# Reading a minibinder's interface with LptC, one substitution at a time

The target was LptC from Gammaproteobacteria, the periplasmic protein of the ABC transporter that exports lipopolysaccharide.

Target sequence: MKRQLIGLFFIAAALLSLGWWMNRLMQPEEARTPGVRHDPDSYAEELVVQTYDEQGALKQRLQSRGMRHFEKTGITELQQPVLWHYNQQSPPLQMRAQDGLIRRSEESLHLAGGVVIDRPSGADTAPLHIVTQDLTLHFEDSFATTDGPVRIESDDQWMTATGMEAWLKGPLRLKLLHEVRGYYEFQ

Starting minibinder, 68 residues: SRAERFARRLREALERYGAATINIGGFTVQINWDGDSDVYPEDDRVYFYVESGDDDDDAEPLYLDLDA

Folding the sequences together gives this model.
């Protein structure tokens, strides 16, 4: 099951590689800096990648305005990434950033340049809005972390902290690491 | 009041168990305590500050439900 989900990810990456190959055929190489290779091996516009769990249900959807892949380092850079994480018990969790970086060796996505996380209210779920500077998501474990300032809002309640860990499998669980402040309003 | 009861339970969780887990409509927030906290109930509101650490990630914090 895990190999099938990893295989689907690489199949999606193979489709991106096809776009990269076509671009390589059309793109001249005159923009490269001599001596050190800084150009991407492939790129794409309007990237969309979807992953599925062991039951075939949509688990994650990643979109970006652009993608640049560097084969030598195994790094993929994303422009304005948007990631949806799906859970059958709640509305999907959306994460947006200015920049993203996928490290193949770590199977992780690093979101940077300001991160906004949203989940709308549902029948039995309150709305969620989180703002931080950066966030690292580990795909296999659906586990996210940041060491930066975090602000969490839900209706009239809010919390702030420095550093956060998040477990996205099942009911969303957050852990606030340092200098935690909160405000709750009861009806 | 509900705010005063929540504040008492939050203080108890932090002082007795070194951590608290708060349920907020479909997600939970865990806070680990390292010996300094302020919890201020006023009417139907609670403000709190916790000098939290991560030295006991596997602590068994008291589960607090805002609706309780």
């Amino acid at each position: 099951m895990k190999r099938q989900l990893i295989g689907l990810f690489f199949i999606a990456a193979a489709l991106l590689s096809l776009g990269w190959w076509m671009n390589r055929l059309m793109q001249p190489e005159e923009a490269r800096t001599p001596g050190v290779r800084h150009d991407p091996d492939s790129y794409a516009e309007e990237l969309v990648v979807q992953t599925y769990d062991e039951q075939g249900a949509l688990k994650q959807r990643l979109q970006s305005r652009g993608m640049r892949h560097f084969e030598k380092t195994g790094i993929t850079e994303l422009q304005q990434p948007v990631l949806w994480h799906y859970n059958q018990q709640s509305p999907p969790l959306q994460m947006r950033a200015q920049d993203g970086l996928i490290r193949r060796s770590e199977e992780s996505l690093h979101l940077a340049g300001g991160v906004v996380i949203d989940r709308p209210s549902g029948a039995d779920t309150a709305p969620l809005h989180i703002v931080t500077q950066d966030l690292t998501l580990h795909f296999e474990d659906s586990f996210a972390t940041t060491d930066g300032p975090v602000r969490i809002e839900s209706d009239d309640q809010w919390m702030t902290a420095t550093g956060m860990e998040a477990w996205l499998k099942g009911p969303l669980r957050l852990k606030l690491l340092h200098e935690v402040r909160g405000y709750y309003e009861f009806q | 009041s509900r705010a005063e009861r929540f504040a008492r339970r939050l203080r108890e969780a932090l002082e007795r168990y070194g951590a608290a887990t708060i349920n907020i409509g479909g997600f939970t927030v865990q806070i680990n305590w390292d010996g300094d906290s302020d919890v201020y109930p006023e009417d139907d509101r609670v403000y709190f500050y916790v000098e939290s650490g991560d030295d006991d990630d596997d602590a068994e914090p008291l589960y607090l439900d805002l609706d309780a």

The site lay mostly on β-strands toward the target's C-terminus. The binder's second strand paired with target Leu172, Leu174 and Leu176, and its fourth strand with target Val180, Gly182 and Tyr184. Its first helix covered target Tyr184 and Phe186, while its loops reached target Arg119, Ala126, Lys175 and His178. Throughout, residues numbered up to 68 are the binder's, and those with higher numbers are the target's.

All structures were computer models, and every effect on binding was predicted from them rather than measured. Each trial was compared with the reference, the best design up to that point, beginning with the starting sequence.

## Trial 1: p.Asp44Asn

Binder Asp44, in the loop before the fourth strand, lay against target Phe186 and shared a backbone hydrogen bond with it. Replacing its carboxylate with an amide left the ranking about the same, and the reference stayed. Asn44 kept the backbone pairing and offered a side-chain hydrogen bond to the Phe186 backbone, though its packing there was lost, as were bonds elsewhere to target His178 and Gln187. The negative charge appeared dispensable.

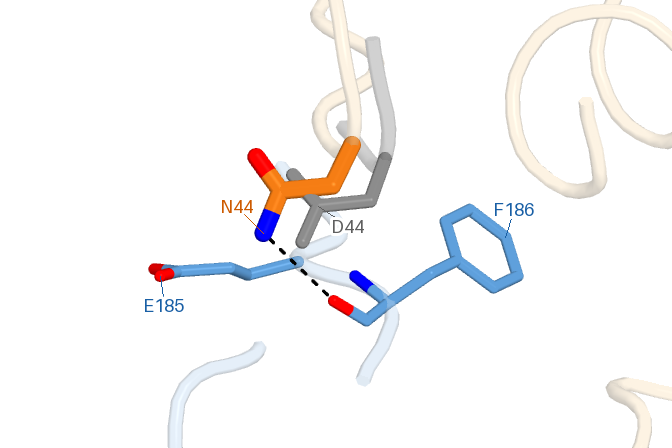
The p.Asp44Asn substitution beside target Glu185 and Phe186, with the old side chain gray, the new one orange and target residues blue. Here and below, any dashes link polar atoms that lie close in one sampled model; only those that persist from model to model count as bonds in the text.

## Trial 2: p.Ile22Val

Ile22, on the binder's second strand, rested against the ring of target Tyr184. With valine, one carbon smaller, the design was a poorer predicted binder and was dropped. Val22 still reached Tyr184, while binder Arg2 lost its hydrogen bond to target Gln187. The shorter side chain may have filled the space beside the ring less snugly.

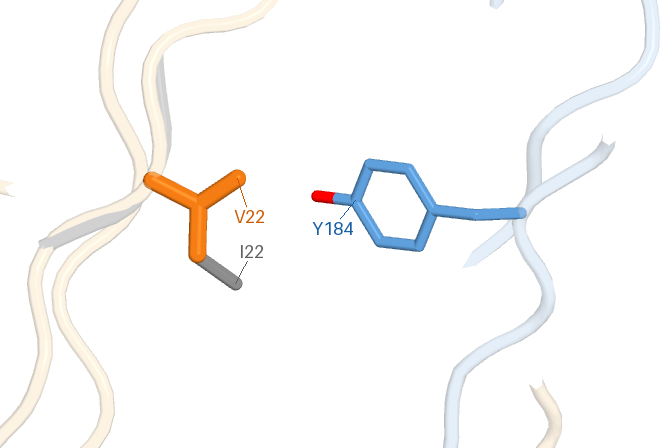
The p.Ile22Val substitution next to target Tyr184.

## Trial 3: p.Arg2Leu

In the first helix, binder Arg2 touched target Phe186 and hydrogen-bonded to the backbone of Gln187. The leucine variant ranked about level with the reference and was not adopted. Leu2 kept the Phe186 contact without the hydrogen bond, and binder Leu66 slipped off that ring. The arginine's polar tip seemed to contribute little.

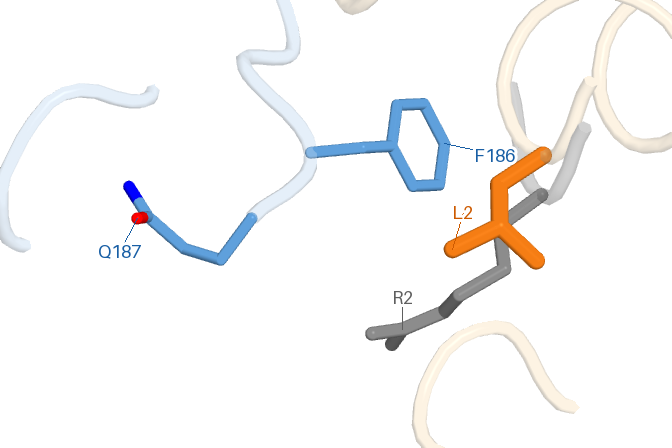
The p.Arg2Leu substitution with target Phe186 and Gln187.

## Trial 4: p.Gly26Glu

Binder Gly26, in the loop leading into the second strand, hydrogen-bonded through its backbone to target Arg119. Glutamate here underperformed in silico and was set aside. Glu26 formed a salt bridge with Arg119 and touched target Thr125, but binder Gly25 lost its backbone bond to Ala126, and Phe27 its contact with Ser154. Glycine permits backbone angles that other residues resist, so the new charge pair probably came at the expense of the loop's shape.

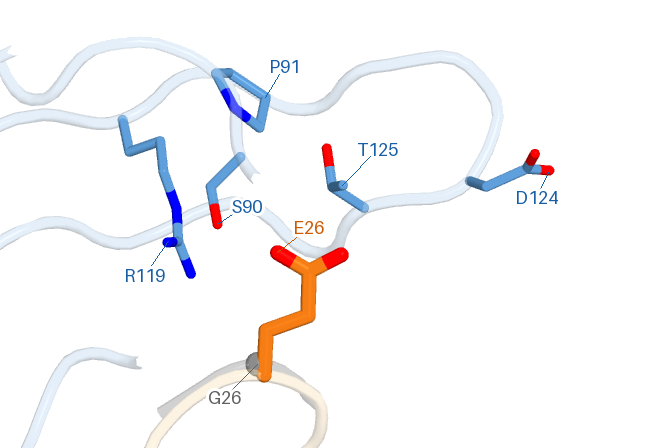
The p.Gly26Glu substitution near target Arg119, Asp124 and Thr125.

## Trial 5: p.Leu66Val

Leu66, in the binder's C-terminal loop, contacted both target Tyr184 and Phe186. With valine, the design was about as likely to bind, by the model, so the reference stood. Val66 reached only Tyr184, and the hydrogen bond from binder Tyr47 to target Arg181 disappeared. The first helix still covered Phe186, which may explain the tolerance.

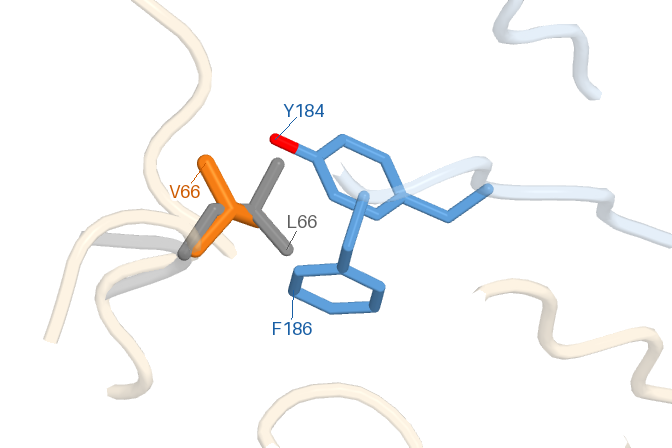
The p.Leu66Val substitution beside target Tyr184 and Phe186.

## Trial 6: p.Val29Phe

From the second strand, binder Val29 pointed into a hydrophobic patch formed by target Met159, Leu174 and Leu176. The phenylalanine variant ranked lower and was discarded. Its ring kept those partners and added target Ile152, but binder Phe27 lost contact with Leu174, and Gly26 its bond to Arg119. The extra bulk plausibly displaced its neighbours, a reminder to look beyond the substituted residue's own contacts.

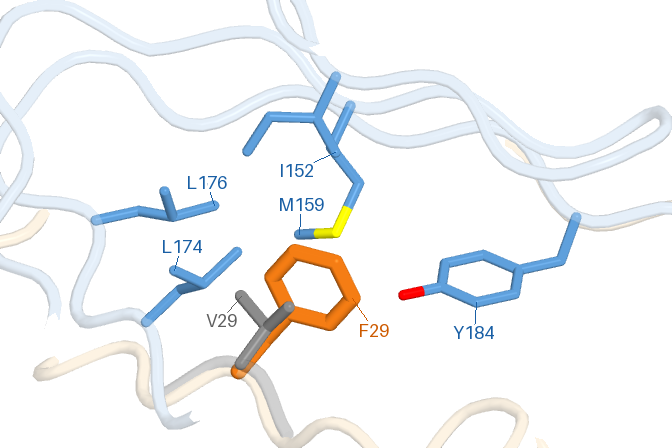
The p.Val29Phe substitution among target Ile152, Met159, Leu174, Leu176 and Tyr184.

## Trial 7: p.Gln30Ala

Binder Gln30, also on the second strand, paired its backbone with target Leu174 and Leu176 and lay alongside Lys175. Trimming it to alanine gave a poorer predicted binder, which was not kept. Ala30 retained all of these contacts, although the binder's Gly26 and Leu66 let go of target Arg119 and Phe186, respectively. Alanine covers less surface and favors strands less than glutamine does, and either could have contributed.

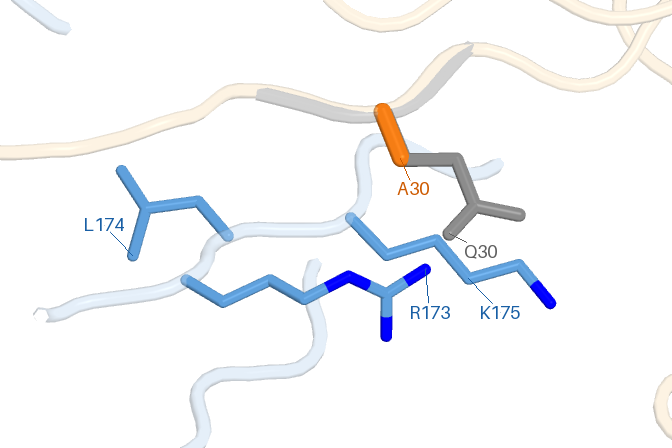
The p.Gln30Ala substitution with target Arg173, Leu174 and Lys175.

## Trial 8: p.Phe6Ile

Phe6, on the binder's first helix, nestled against the rings of target Tyr184 and Phe186. Isoleucine made the design far less likely to bind, by the model, and was rejected. Ile6 touched only Phe186. Binder Asp44 lost its backbone bond to that residue, Leu66 its contact with it, and Tyr47 its contact with target Trp158. A new salt bridge from binder Arg45 to Glu185 and hydrogen bonds from Asp67 to Tyr184 did not compensate. The broad, flat ring probably organized this whole aromatic corner.

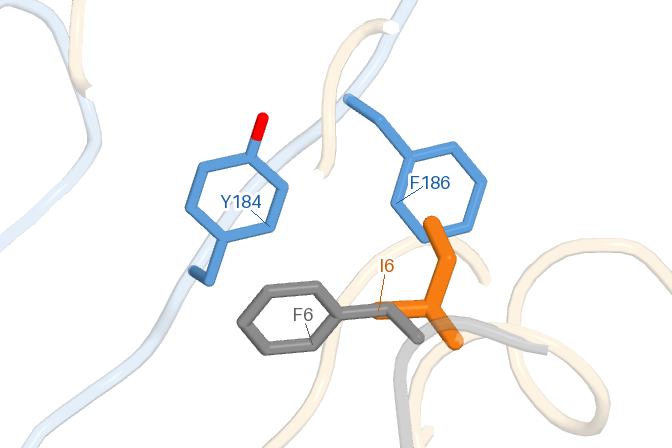
The p.Phe6Ile substitution facing target Tyr184 and Phe186.

## Trial 9: p.Val50Tyr

Binder Val50, on the fourth strand, shared a backbone hydrogen bond with target Val180. The tyrosine variant ranked far lower and went no further. Tyr50 kept the bond and added side-chain contact with Val180, so the contacts did not explain the drop. One possibility is that a large ring strained a position suited to a compact, β-branched residue.

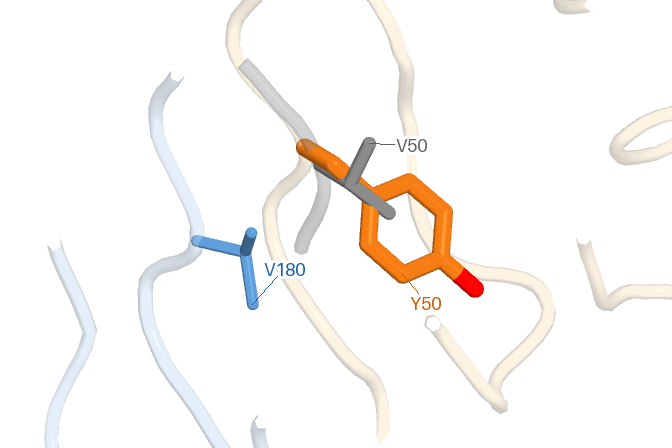
The p.Val50Tyr substitution next to target Val180.

## Trial 10: p.Gly53Gln

Gly53, in the loop after the binder's fourth strand, only grazed target Leu177 and His178. Glutamine performed about the same in silico, leaving the reference in place. Gln53 merely brushed target Lys175 and Leu177, so its long side chain apparently found no firm partner.

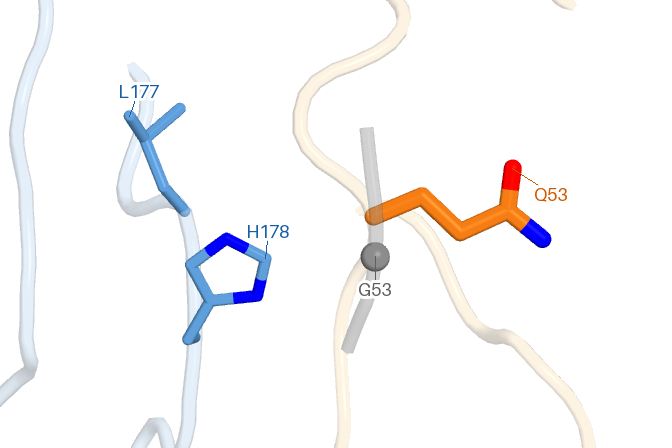
The p.Gly53Gln substitution near target Leu177 and His178.

## Trial 11: p.Asp44Phe

Binder Asp44, the loop residue that touched target Phe186 and paired with its backbone, was now changed to phenylalanine. The result was a much poorer predicted binder and was dropped. Phe44 kept the backbone bond but leaned on target Glu185, while binder Tyr47 lost its contact with Trp158 and its bond to Arg181. Since asparagine had been tolerated, the likelier problem was hydrophobic bulk disturbing the fourth strand, rather than the missing charge.

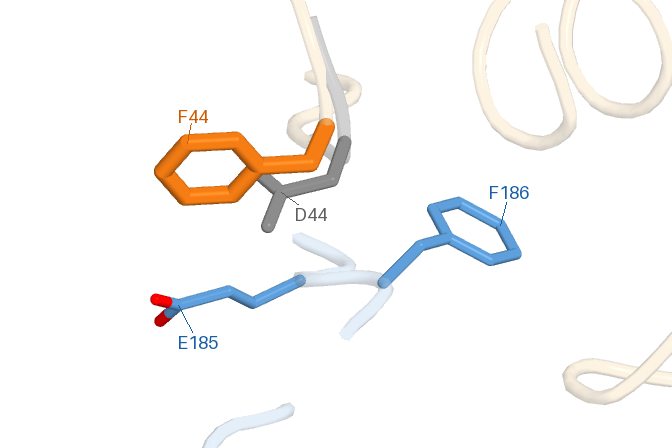
The p.Asp44Phe substitution beside target Glu185 and Phe186.

## Trial 12: p.Arg2Asp

This substitution reversed the charge of binder Arg2, the helix residue that met target Phe186 and the Gln187 backbone. The ranking hardly moved, and the reference was retained. Asp2 still touched Phe186 but made no bond to Gln187. With positive, hydrophobic and negative side chains all faring alike, the position looked permissive.

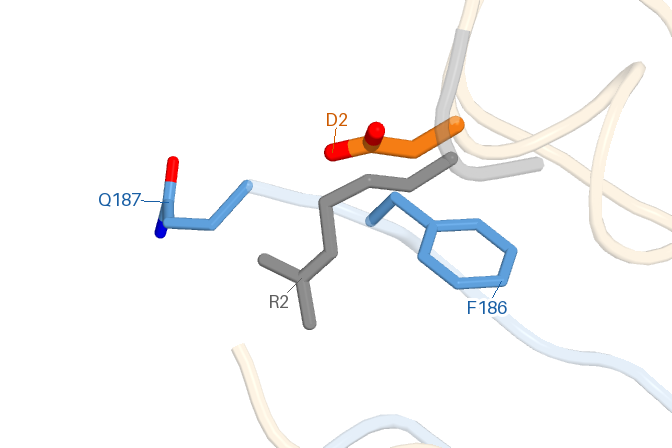
The p.Arg2Asp substitution with target Phe186 and Gln187.

## Trial 13: p.Asp54Asn

Binder loop residue Asp54 made only glancing contact with target His178. Its neutral counterpart, asparagine, gave a comparable predicted binder and was not carried forward. Asn54 instead skimmed target Lys175, suggesting that neither side chain was engaged enough for the charge to matter.

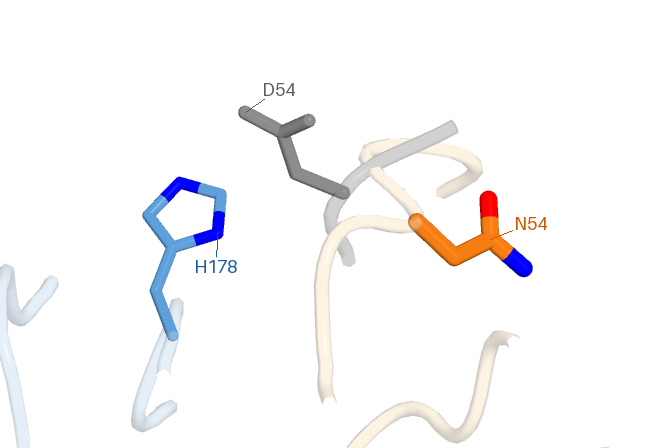
The p.Asp54Asn substitution near target His178.

## Trial 14: p.Gly53Ser

Binder Gly53, at the fringe of target Leu177 and His178, was replaced by serine. This variant outperformed the reference in silico and took its place. Ser53 formed a backbone-to-backbone hydrogen bond with Leu177, and neighbouring Asp54 settled against the same leucine. Because glutamine had brought no gain, simply removing glycine's flexibility seemed insufficient. A small side chain may have favored a loop shape that approached the target more closely.

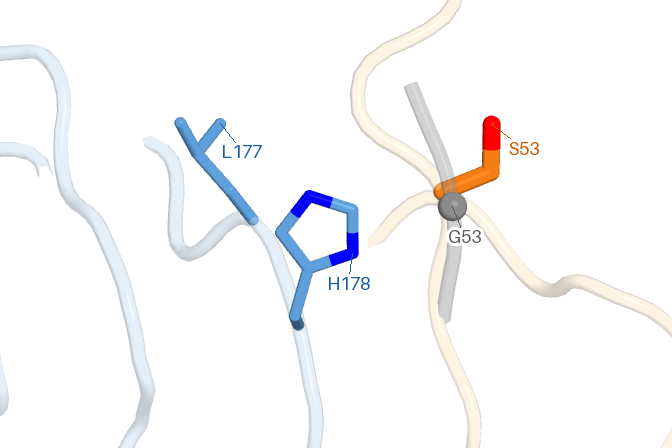
The p.Gly53Ser substitution beside target Leu177 and His178.

## Trial 15: p.Ser52Ala

In the new reference, binder Ser52 hydrogen-bonded through its hydroxyl to the backbone of target Leu177, and through its own backbone to His178. The alanine variant ranked higher and became the reference, carrying Ser53 with it. Ala52 gave up the hydroxyl's bond and kept the one to His178. A polar group must shed water to enter an interface, so the lost bond may not have repaid that cost, though the contacts alone did not account for the gain.

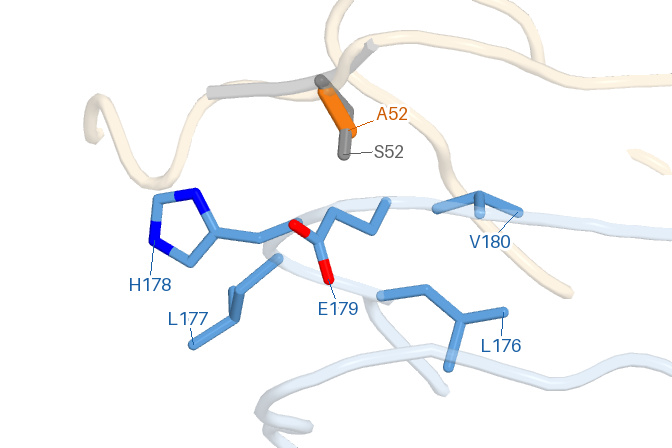
The p.Ser52Ala substitution along the target segment from Leu176 to Val180.

## Trial 16: p.Tyr47Pro

Tyr47, in the middle of the binder's fourth strand, lay against target Trp158 and Arg181 and hydrogen-bonded to the arginine. With proline, the design ranked far lower and was rejected. The model could not place this variant reliably on the target, so no new contacts could be read. Proline lacks an amide hydrogen and constrains the backbone, so it probably distorted the pairing strand as well as removing the aromatic contacts.

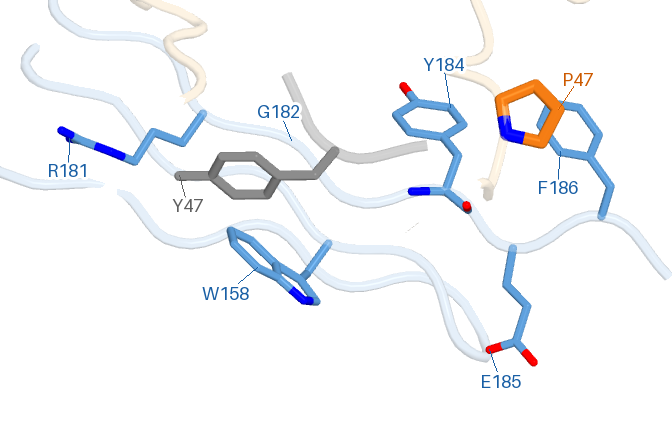
The p.Tyr47Pro variant overlaid on the reference's pose, with target residues including Trp158, Arg181 and Gly182.

## Trial 17: p.Asp54Ala

Binder Asp54 by now rested against both target Leu177 and His178. Shortening it to alanine left the design about as likely to bind, by the model, and the reference held. Ala54 stayed on Leu177, lost the His178 contact and made a backbone hydrogen bond to target Lys175. As with asparagine earlier, the carboxylate seemed unnecessary.

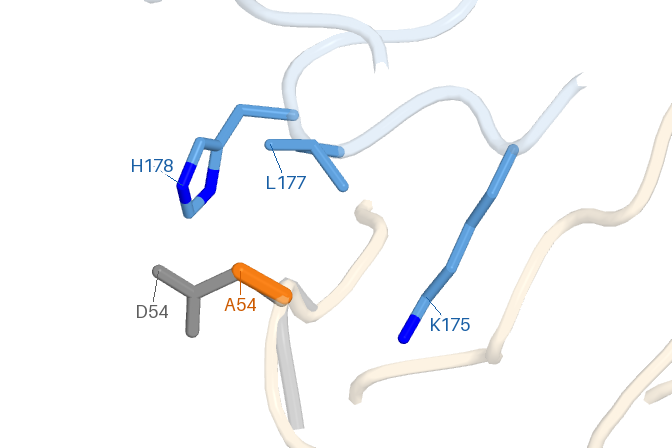
The p.Asp54Ala substitution with target Lys175, Leu177 and His178.

## The resulting design and what LptC asks of a binder

The best design was p.Ser52Ala/p.Gly53Ser, from trial 15. It was a better predicted binder than the starting design, and its interface was modelled with confidence.

Final sequence: SRAERFARRLREALERYGAATINIGGFTVQINWDGDSDVYPEDDRVYFYVEASDDDDDAEPLYLDLDA

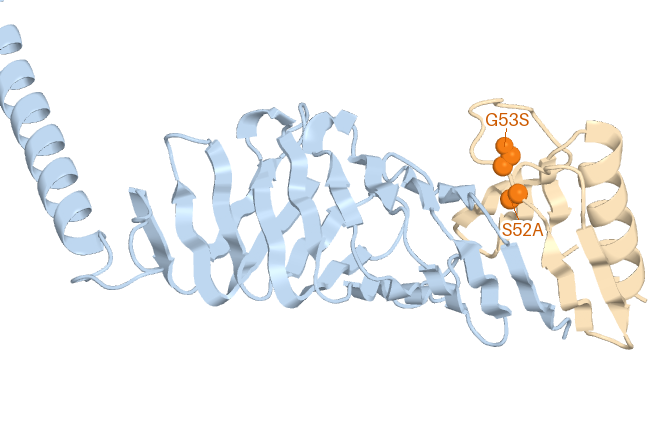
The whole final complex, with the target pale blue, the binder pale orange and the side chains of binder Ala52 and Ser53 as orange spheres.

The predictions favored an interface built on backbone pairing by the binder's second and fourth strands, with side chains of closely matched size. Compact valines were preferred to aromatic rings at binder positions 29 and 50, while Ile22 and Gln30 were preferred to shorter replacements. Tyr47 suited the surface at target Trp158 and Arg181, although proline, the only alternative tried, could not separate the ring's role from the backbone's. At target Tyr184 and Phe186, the model strongly favored the binder's aromatic Phe6 over isoleucine.

In the binder's loops, the predictions favored glycine at 26, a small polar residue at 44, and alanine at 52 with serine at 53, where the backbone met target Leu177 and His178. Binder positions 2, 54 and 66 tolerated the substitutions tried. By the model, the things to avoid were proline in a pairing strand, aromatic bulk at 29, 44 or 50, and new side-chain contacts gained at the cost of the fit around them.